Interviewer: What is the target, and where does the binder sit?

Designer: It is an Hpt domain-containing protein from a Calditrichota bacterium, possibly just one domain of it. A 71-residue minibinder lies against a mostly helical surface that mixes hydrophobic and charged side chains. The structures and binding effects here are presumably reasonable guesses from a prediction model, and none is measured.

Interviewer: The target sequence is: MKNDVLNEAELRERLDNDMTLLAELAAIFREDYPPLLAKIGNAIARRDGPALQESAHTLKGAVANFYAPLAVAAAGKLEYSGKISDFSSAGEDYARLQSCIEQVQIALARLLAE

The starting binder is: MSEREELERKIEEVERILERIRDRISDRQFEMAMAVLEIARREGRTINFIGLILGAFEAESEAELEEFFEP

Predicted structure:
């Protein structure tokens, strides 16, 4: 469960235990993800499948960088919804994605405080 | 007006990060990353900065510069 939010062991190994680098990457992510979430929300509101697919794909890659499988799955769900233009659960899926991103941010903050 | 200044700020931050970790990455990977940043600066294009930094730790790769640019 904890590893499903963010796999600390894999992240530390990828970064060679450089906690300064982790903090730097987390800061960049904190700047980058809010516009991506806004693009996803706008694509859902307009029912724009290609825009949803593209923006969700980009966010999926961003959260994958932190070994965050729940966030990756949540972004992937919306990416697929965009691909097939199926918005039937998009509102719920967007709320889930936002929750998963919040959990990643909490996990990163806790890890950096240690 | 501030978009270009914000891009320059991000590029300079990433350059400092790459310089700090230079002794842990190959010369080829460092040169590739710096080349991508110069293209982004010249063209005024934002890029996947996190992916660029993490990619610098990969073993010898055939990665192309375009992989880091948003479509």
């Amino acid at each position: 469960m904890k590893n499903d939010v963010l796999n600390e062991a894999e992240l530390r190994e990828r970064l060679d235990n450089d906690m300064t680098l982790l903090a730097e990457l987390a800061a960049i992510f904190r700047e980058d993800y809010p516009p991506l979430l806004a693009k996803i929300g706008n694509a859902i509101a307009r029912r724009d499948g290609p825009a949803l697919q593209e923006s969700a794909h980009t966010l999926k890659g961003a959260v994958a960088n932190f070994y965050a499988p729940l966030a990756v799955a949540a972004a992937g769900k919306l990416e697929y919804s965009g691909k097939i233009s199926d918005f039937s659960s998009a509102g719920e899926d967007y709320a889930r994605l936002q929750s998963c991103i919040e959990q990643v941010q909490i996990a990163l903050a806790r890890l950096l405080a240690e | 007006m501030s978009e270009r200044e914000e891009l320059e700020r991000k590029i300079e931050e990433v350059e400092r990060i790459l310089e700090r970790i230079r002794d842990r990455i190959s010369d080829r990977q460092f040169e590739m990353a710096m080349a991508v940043l110069e293209i982004a600066r010249r063209e005024g294009r934002t890029i996947n900065f996190i992916g660029l930094i993490l990619g610098a730790f990969e073993a010898e790769s055939e990665a192309e510069l375009e992989e880091f640019f948003e479509p």

How do they meet?

Designer: The binder's first helix supplies salt bridges: Arg9 to target Glu31, Lys10 to target Asp32, Arg20 to target Asp18 and Glu24, and Arg24 to target Asp18. From its third helix, Ile50, Ile53, Leu54 and Phe57 cover a patch including target Leu21, Leu25, Ile28 and Phe66.

Interviewer: The first round is R20M+F49L+L54A. What happens?

Designer: It is predicted to diminish binding greatly. Beforehand, binder Arg20 bridges target acids, binder Phe49 grazes target Ile28, and binder Leu54 rests on target Arg14, Leu25 and Asn65. The variant cannot be placed reliably, so lost charge and packing are only a plausible explanation.

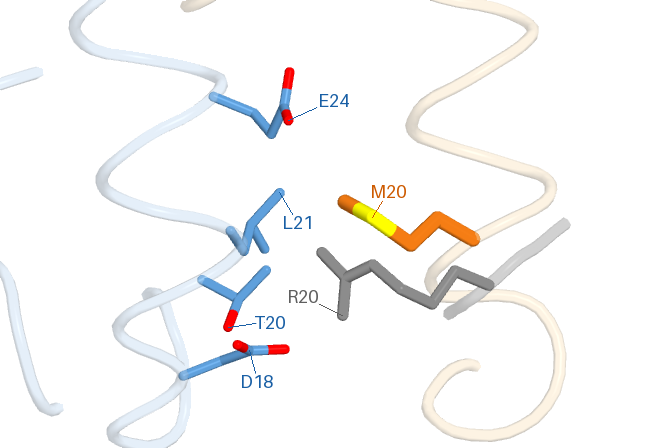
R20M near target Asp18, Thr20 and Glu24, with the old side chain gray, the new one orange and target residues blue. Dashes in these pictures mark polar contacts in a single prediction; the text goes by what most predictions agree on, which may be fewer bonds.

Interviewer: What about E13Q+N48D?

Designer: This pair is predicted to boost binding and becomes the current lead. In the binder's first helix, Gln13 removes a negative charge beside target Glu31. In a binder loop, Asp48 hydrogen-bonds to target Asn65, which the asparagine only brushes. Binder Arg24 also gains a salt bridge to target Asp16. Either substitution could be responsible.

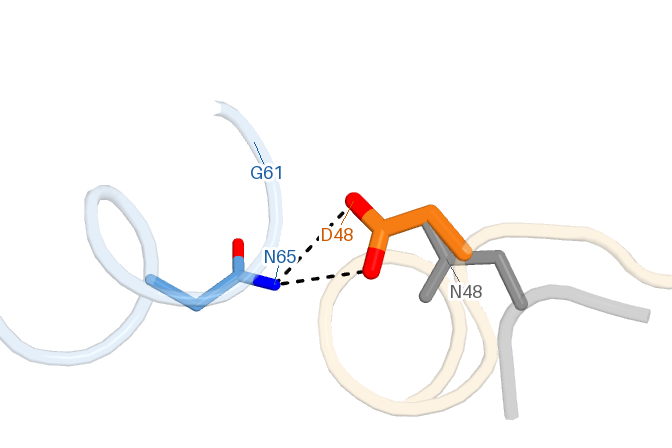
N48D beside target Gly61 and Asn65.

Interviewer: And I50V, in the third helix?

Designer: It is predicted to boost binding, so it carries forward. Valine, one carbon smaller, keeps contact with target Leu25, Ile28, Asn65 and Phe66 but no longer reaches Phe29. Binder Arg24 also loses its bridge to target Asp16. I infer that the smaller side chain fits this patch more comfortably.

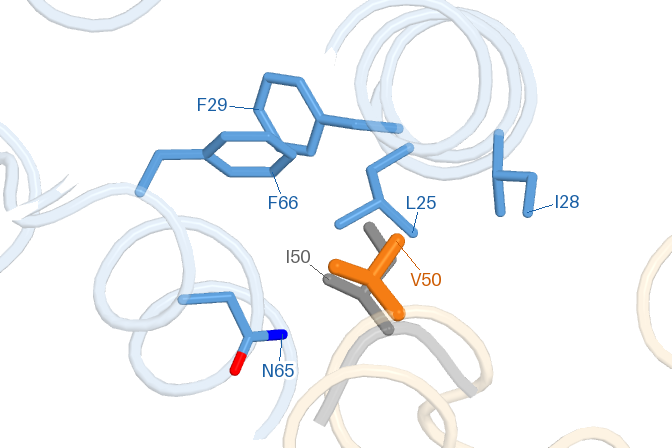
I50V among target Leu25, Ile28, Phe29, Asn65 and Phe66.

Interviewer: How does R9L+R20H+I53V fare?

Designer: The prediction is diminished binding. Binder Leu9 gives up the salt bridge to target Glu31. Binder His20 hydrogen-bonds to target Asp18, replacing arginine's bridges to both Asp18 and Glu24, while binder Val53 still touches target Leu25. Lost charge pairing may outweigh some new contacts along the first helix.

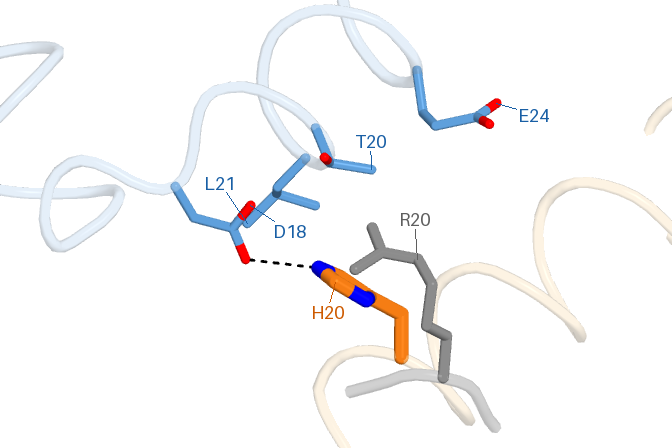
R20H with target Asp18, Thr20, Leu21 and Glu24.

Interviewer: What does I53F+F57L do?

Designer: It is predicted to diminish binding sharply. In the current lead, binder Phe57 lies against target Arg14, Leu15, Asp16 and Leu21, whereas leucine only skims Arg14. Binder Phe53 keeps target Leu25 and adds Leu21, but a ring one helical turn earlier apparently cannot replace the original.

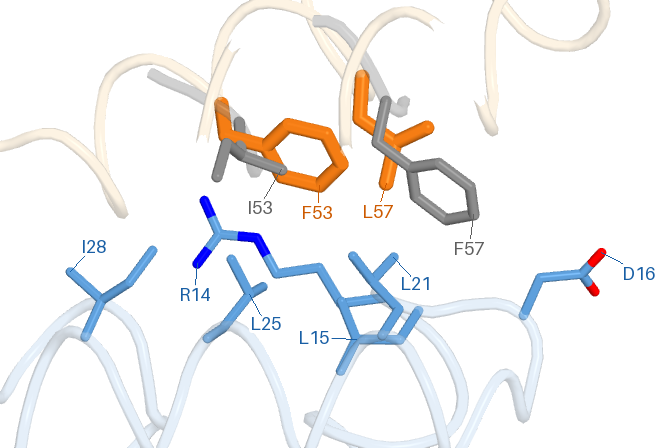
I53F+F57L with target Arg14, Leu15, Asp16, Leu21 and Leu25.

Interviewer: And R20K+R24M?

Designer: These are predicted to diminish binding greatly. Binder Lys20 keeps the bridge to target Glu24 but not Asp18, and uncharged binder Met24 hardly reaches that aspartate. Target Asp18 thus loses both partners. Arginine's broad, charged tip can span neighbouring acids, which probably suits this spot.

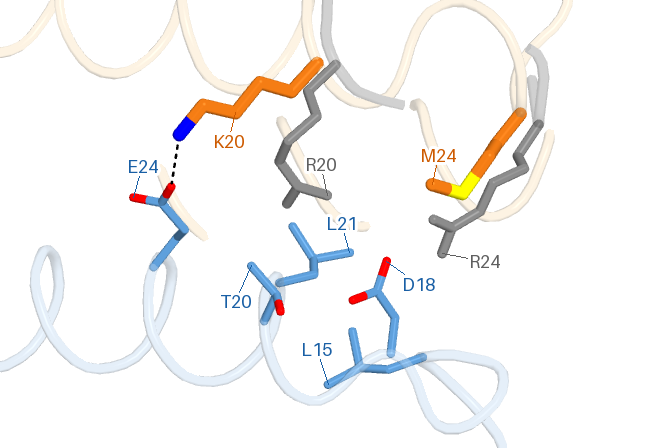
R20K+R24M with target Leu15, Asp18, Thr20 and Glu24.

Interviewer: What comes of I17M+R24K+E58W?

Designer: Binding is predicted to diminish steeply. Binder Met17 keeps contact with target Glu24 and adds Ile28. However, binder Lys24 and Arg20 both lack the bridge to target Asp18, and binder Trp58 abandons the glutamate's bridge to target Arg14. The added packing seems a poor exchange for those charge pairs.

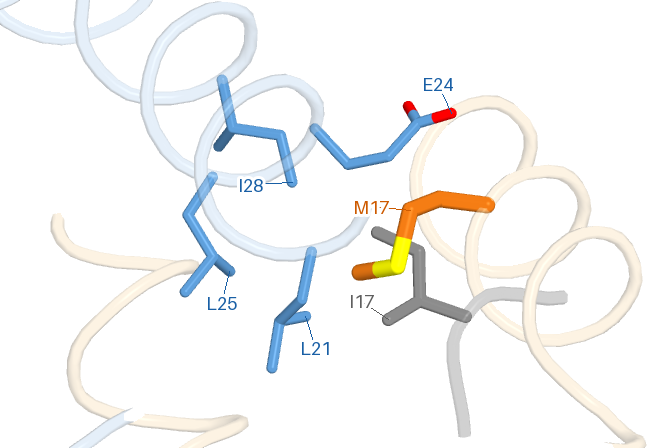
I17M with target Leu21, Glu24, Leu25 and Ile28.

Interviewer: How about I17Y+R20N+D48S?

Designer: That set is predicted to diminish binding greatly. It alters binder residues that lean on target Glu24, bridge target Asp18 and Glu24, and hydrogen-bond to target Asn65, respectively. No dependable bound arrangement emerges, so the new contacts are unknown.

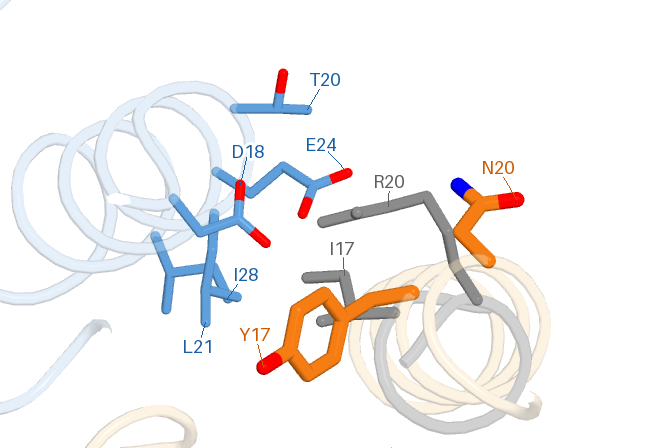
I17Y+R20N laid onto the earlier design's pose, near target Asp18, Glu24 and Ile28.

Interviewer: And R20E+L54K?

Designer: Strongly diminished binding is predicted, again with an uncertain placement. Binder Glu20 would face the target acids that arginine pairs with, and binder Lys54 would put a positive charge by target Arg14 and Leu25, where leucine nestles. Both look chemically mismatched, though that is inference.

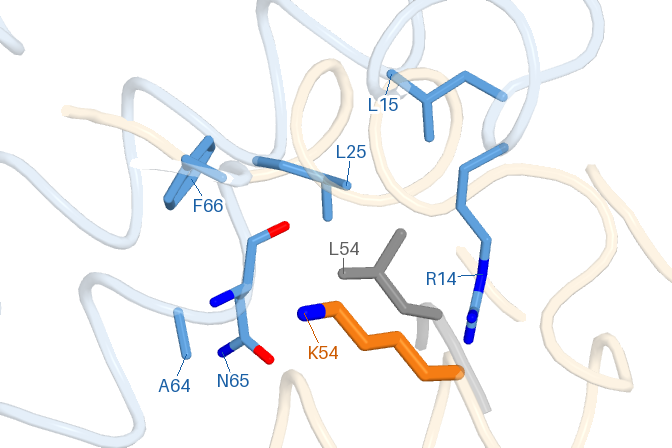
L54K laid onto the earlier design's pose, near target Arg14, Leu25 and Asn65.

Interviewer: What happens with E58D?

Designer: It is predicted to diminish binding. Binder Asp58 retains the salt bridge from the third helix to target Arg14, but loses glutamate's packing against that residue. Side-chain length appears to count here as well as charge.

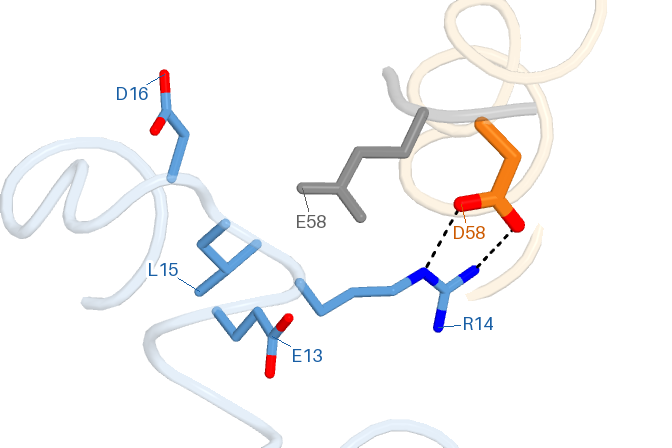
E58D with target Glu13, Arg14, Leu15 and Asp16.

Interviewer: What about Q13N+I39E+E70I?

Designer: Together they are predicted to boost binding greatly, and all three enter the current lead. In the binder's tail, Ile70 settles on target Thr58, where glutamate has no lasting contact, and binder Pro71 now meets target Glu54. Binder Asn13 brushes target Ile28 but no longer Glu31, and position 39, in the binder's second helix, has no stable contact either way.

Binder Lys10 also gains packing against target Glu31, and binder Arg24 hydrogen-bonds to the backbone of target Leu15, while binder Phe57 and Glu58 lose some packing. A hydrophobic anchor for the tail is a plausible explanation, but this round doesn't isolate it.

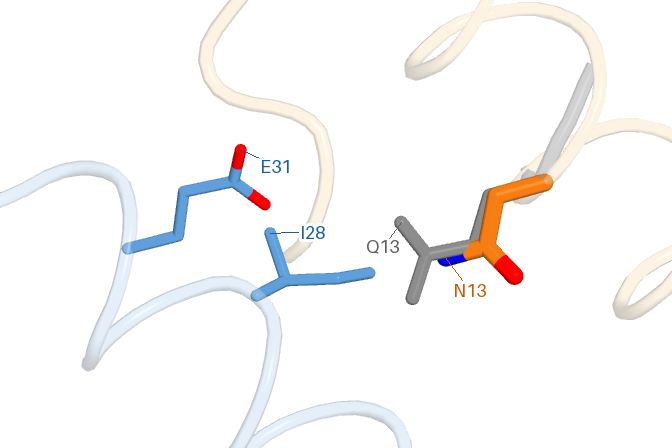
Q13N beside target Ile28 and Glu31.

Interviewer: And V50I?

Designer: Restoring isoleucine is predicted to diminish binding sharply. It reaches target Phe29 again, while binder Ile70 and Pro71 lose their hold on target Thr58 and Glu54. Perhaps the extra bulk shifts the binder enough to unseat its tail.

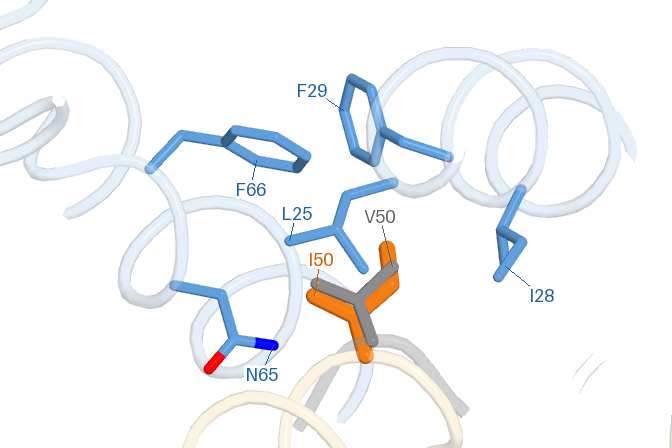
V50I among target Leu25, Ile28, Phe29, Asn65 and Phe66.

Interviewer: How does R9A+R16A+L52F turn out?

Designer: Predicted binding is essentially unchanged, and the current lead stays. The alanines remove salt bridges to target Glu31 and Glu24, and binder position 52 makes no lasting contact before or after. Those bridges seem dispensable, although binder Glu6 also ceases to sit near target Glu31, which might offset their loss.

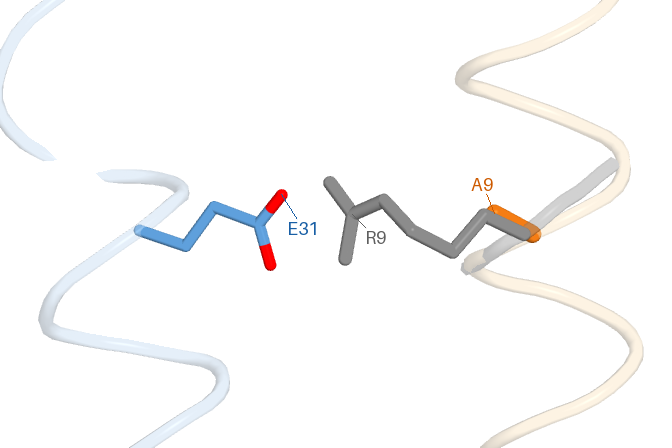
R9A beside target Glu31.

Interviewer: What does V50F+P71F do?

Designer: It is predicted to diminish binding greatly. Binder Phe50 gains target Phe29 but loses Ile28, and binder Phe71 trades proline's contact with target Glu54 for a glancing one with Thr58. Crowding at binder position 50 would fit the isoleucine result, though the tail may contribute.

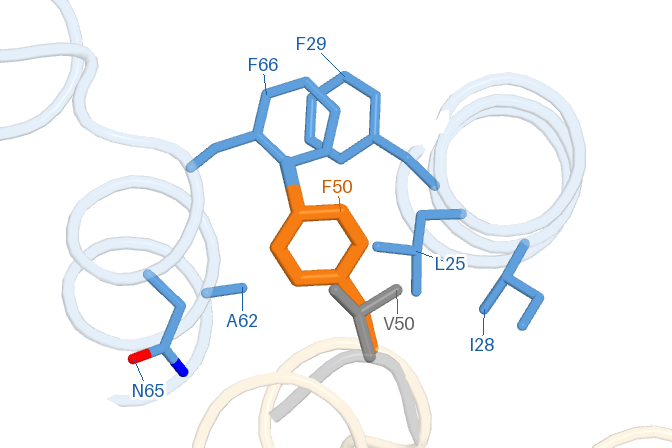
V50F with target Leu25, Ile28, Phe29 and Phe66.

Interviewer: And D48Y+V50W+I70S?

Designer: Binding is predicted to diminish by a wide margin. Binder Tyr48 swaps the hydrogen bond to target Asn65 for contact with target Thr58, which binder Ser70 no longer holds. Binder Trp50 leaves target Leu25 and Asn65 and reaches Phe29, Asp32 and Ala62. The large rings may disturb the fit, but the three effects are entangled.

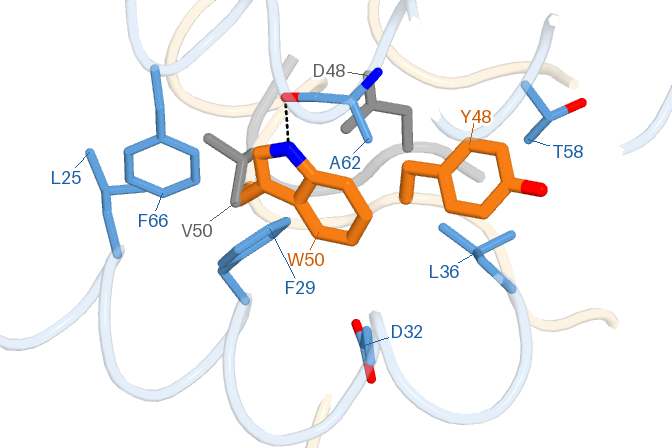
D48Y+V50W with target Leu25, Phe29, Asp32, Thr58 and Phe66.

Interviewer: What about N13E+V14P?

Designer: This pair is predicted to diminish binding severely. Binder Glu13 touches target Ile28 more fully, while binder Pro14 loses valine's faint contact with it. Those changes explain little. Proline may distort the first helix, and glutamate returns negative charge to an acidic neighbourhood.

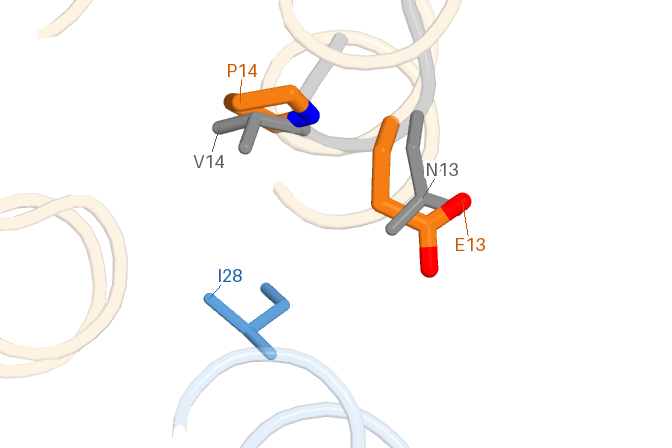
N13E+V14P beside target Ile28.

Interviewer: And E6K+F57Q?

Designer: They are predicted to diminish binding. Binder Lys6 removes a like charge near target Glu31 but finds no steady partner. Binder Gln57 only grazes target Leu21, where phenylalanine sits snugly, and hydrogen bonds to target Arg14 and Leu15 disappear. Losing the ring probably outweighs any relief from repulsion.

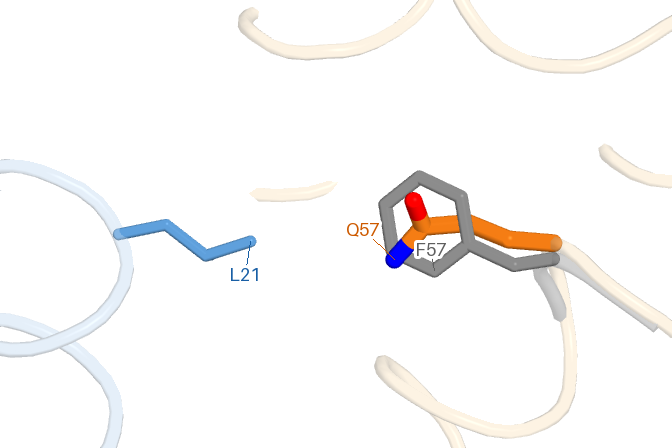
F57Q beside target Leu21.

Interviewer: Which design comes out best overall?

Designer: The one carrying E13N+I39E+N48D+I50V+E70I relative to the start. Together these are predicted to boost binding greatly, with a confidently modelled interface.

Its sequence is: MSEREELERKIENVERILERIRDRISDRQFEMAMAVLEEARREGRTIDFVGLILGAFEAESEAELEEFFIP

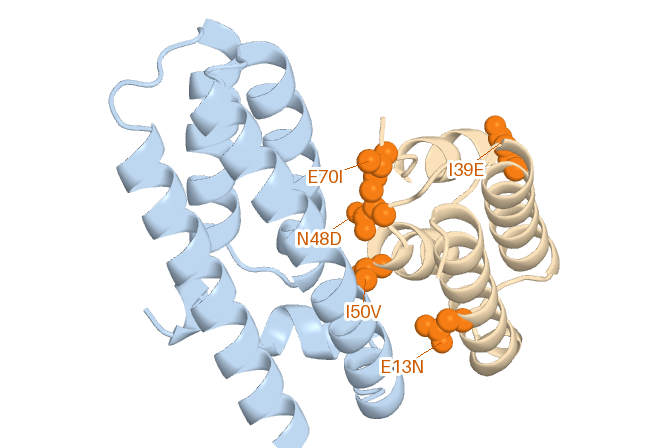
The whole final complex, with the target pale blue, the binder pale orange and side chains that differ from the start as orange spheres.

Interviewer: So what does this target want from a binder?

Designer: The predictions favor a closely fitted hydrophobic centre. That means a small binder Val50 against target Leu25, Ile28 and Phe66, aliphatic binder Ile53 and Leu54 over target Leu25, and aromatic binder Phe57 on target Leu21.

Around it, they favor binder Arg20 and Arg24 facing the acidic patch of target Asp18 and Glu24, and binder Glu58 reaching target Arg14. The favored combinations also include a neutral amide at binder position 13, binder Asp48 bonding to target Asn65, and binder Ile70 on target Thr58. Only the preferences at binder positions 50 and 58 rest on single substitutions.

They disfavor extra bulk at binder position 50, a shorter acid at 58, and combinations that replace the binder's Arg20, Arg24, Leu54 or Phe57 or put proline in its first helix.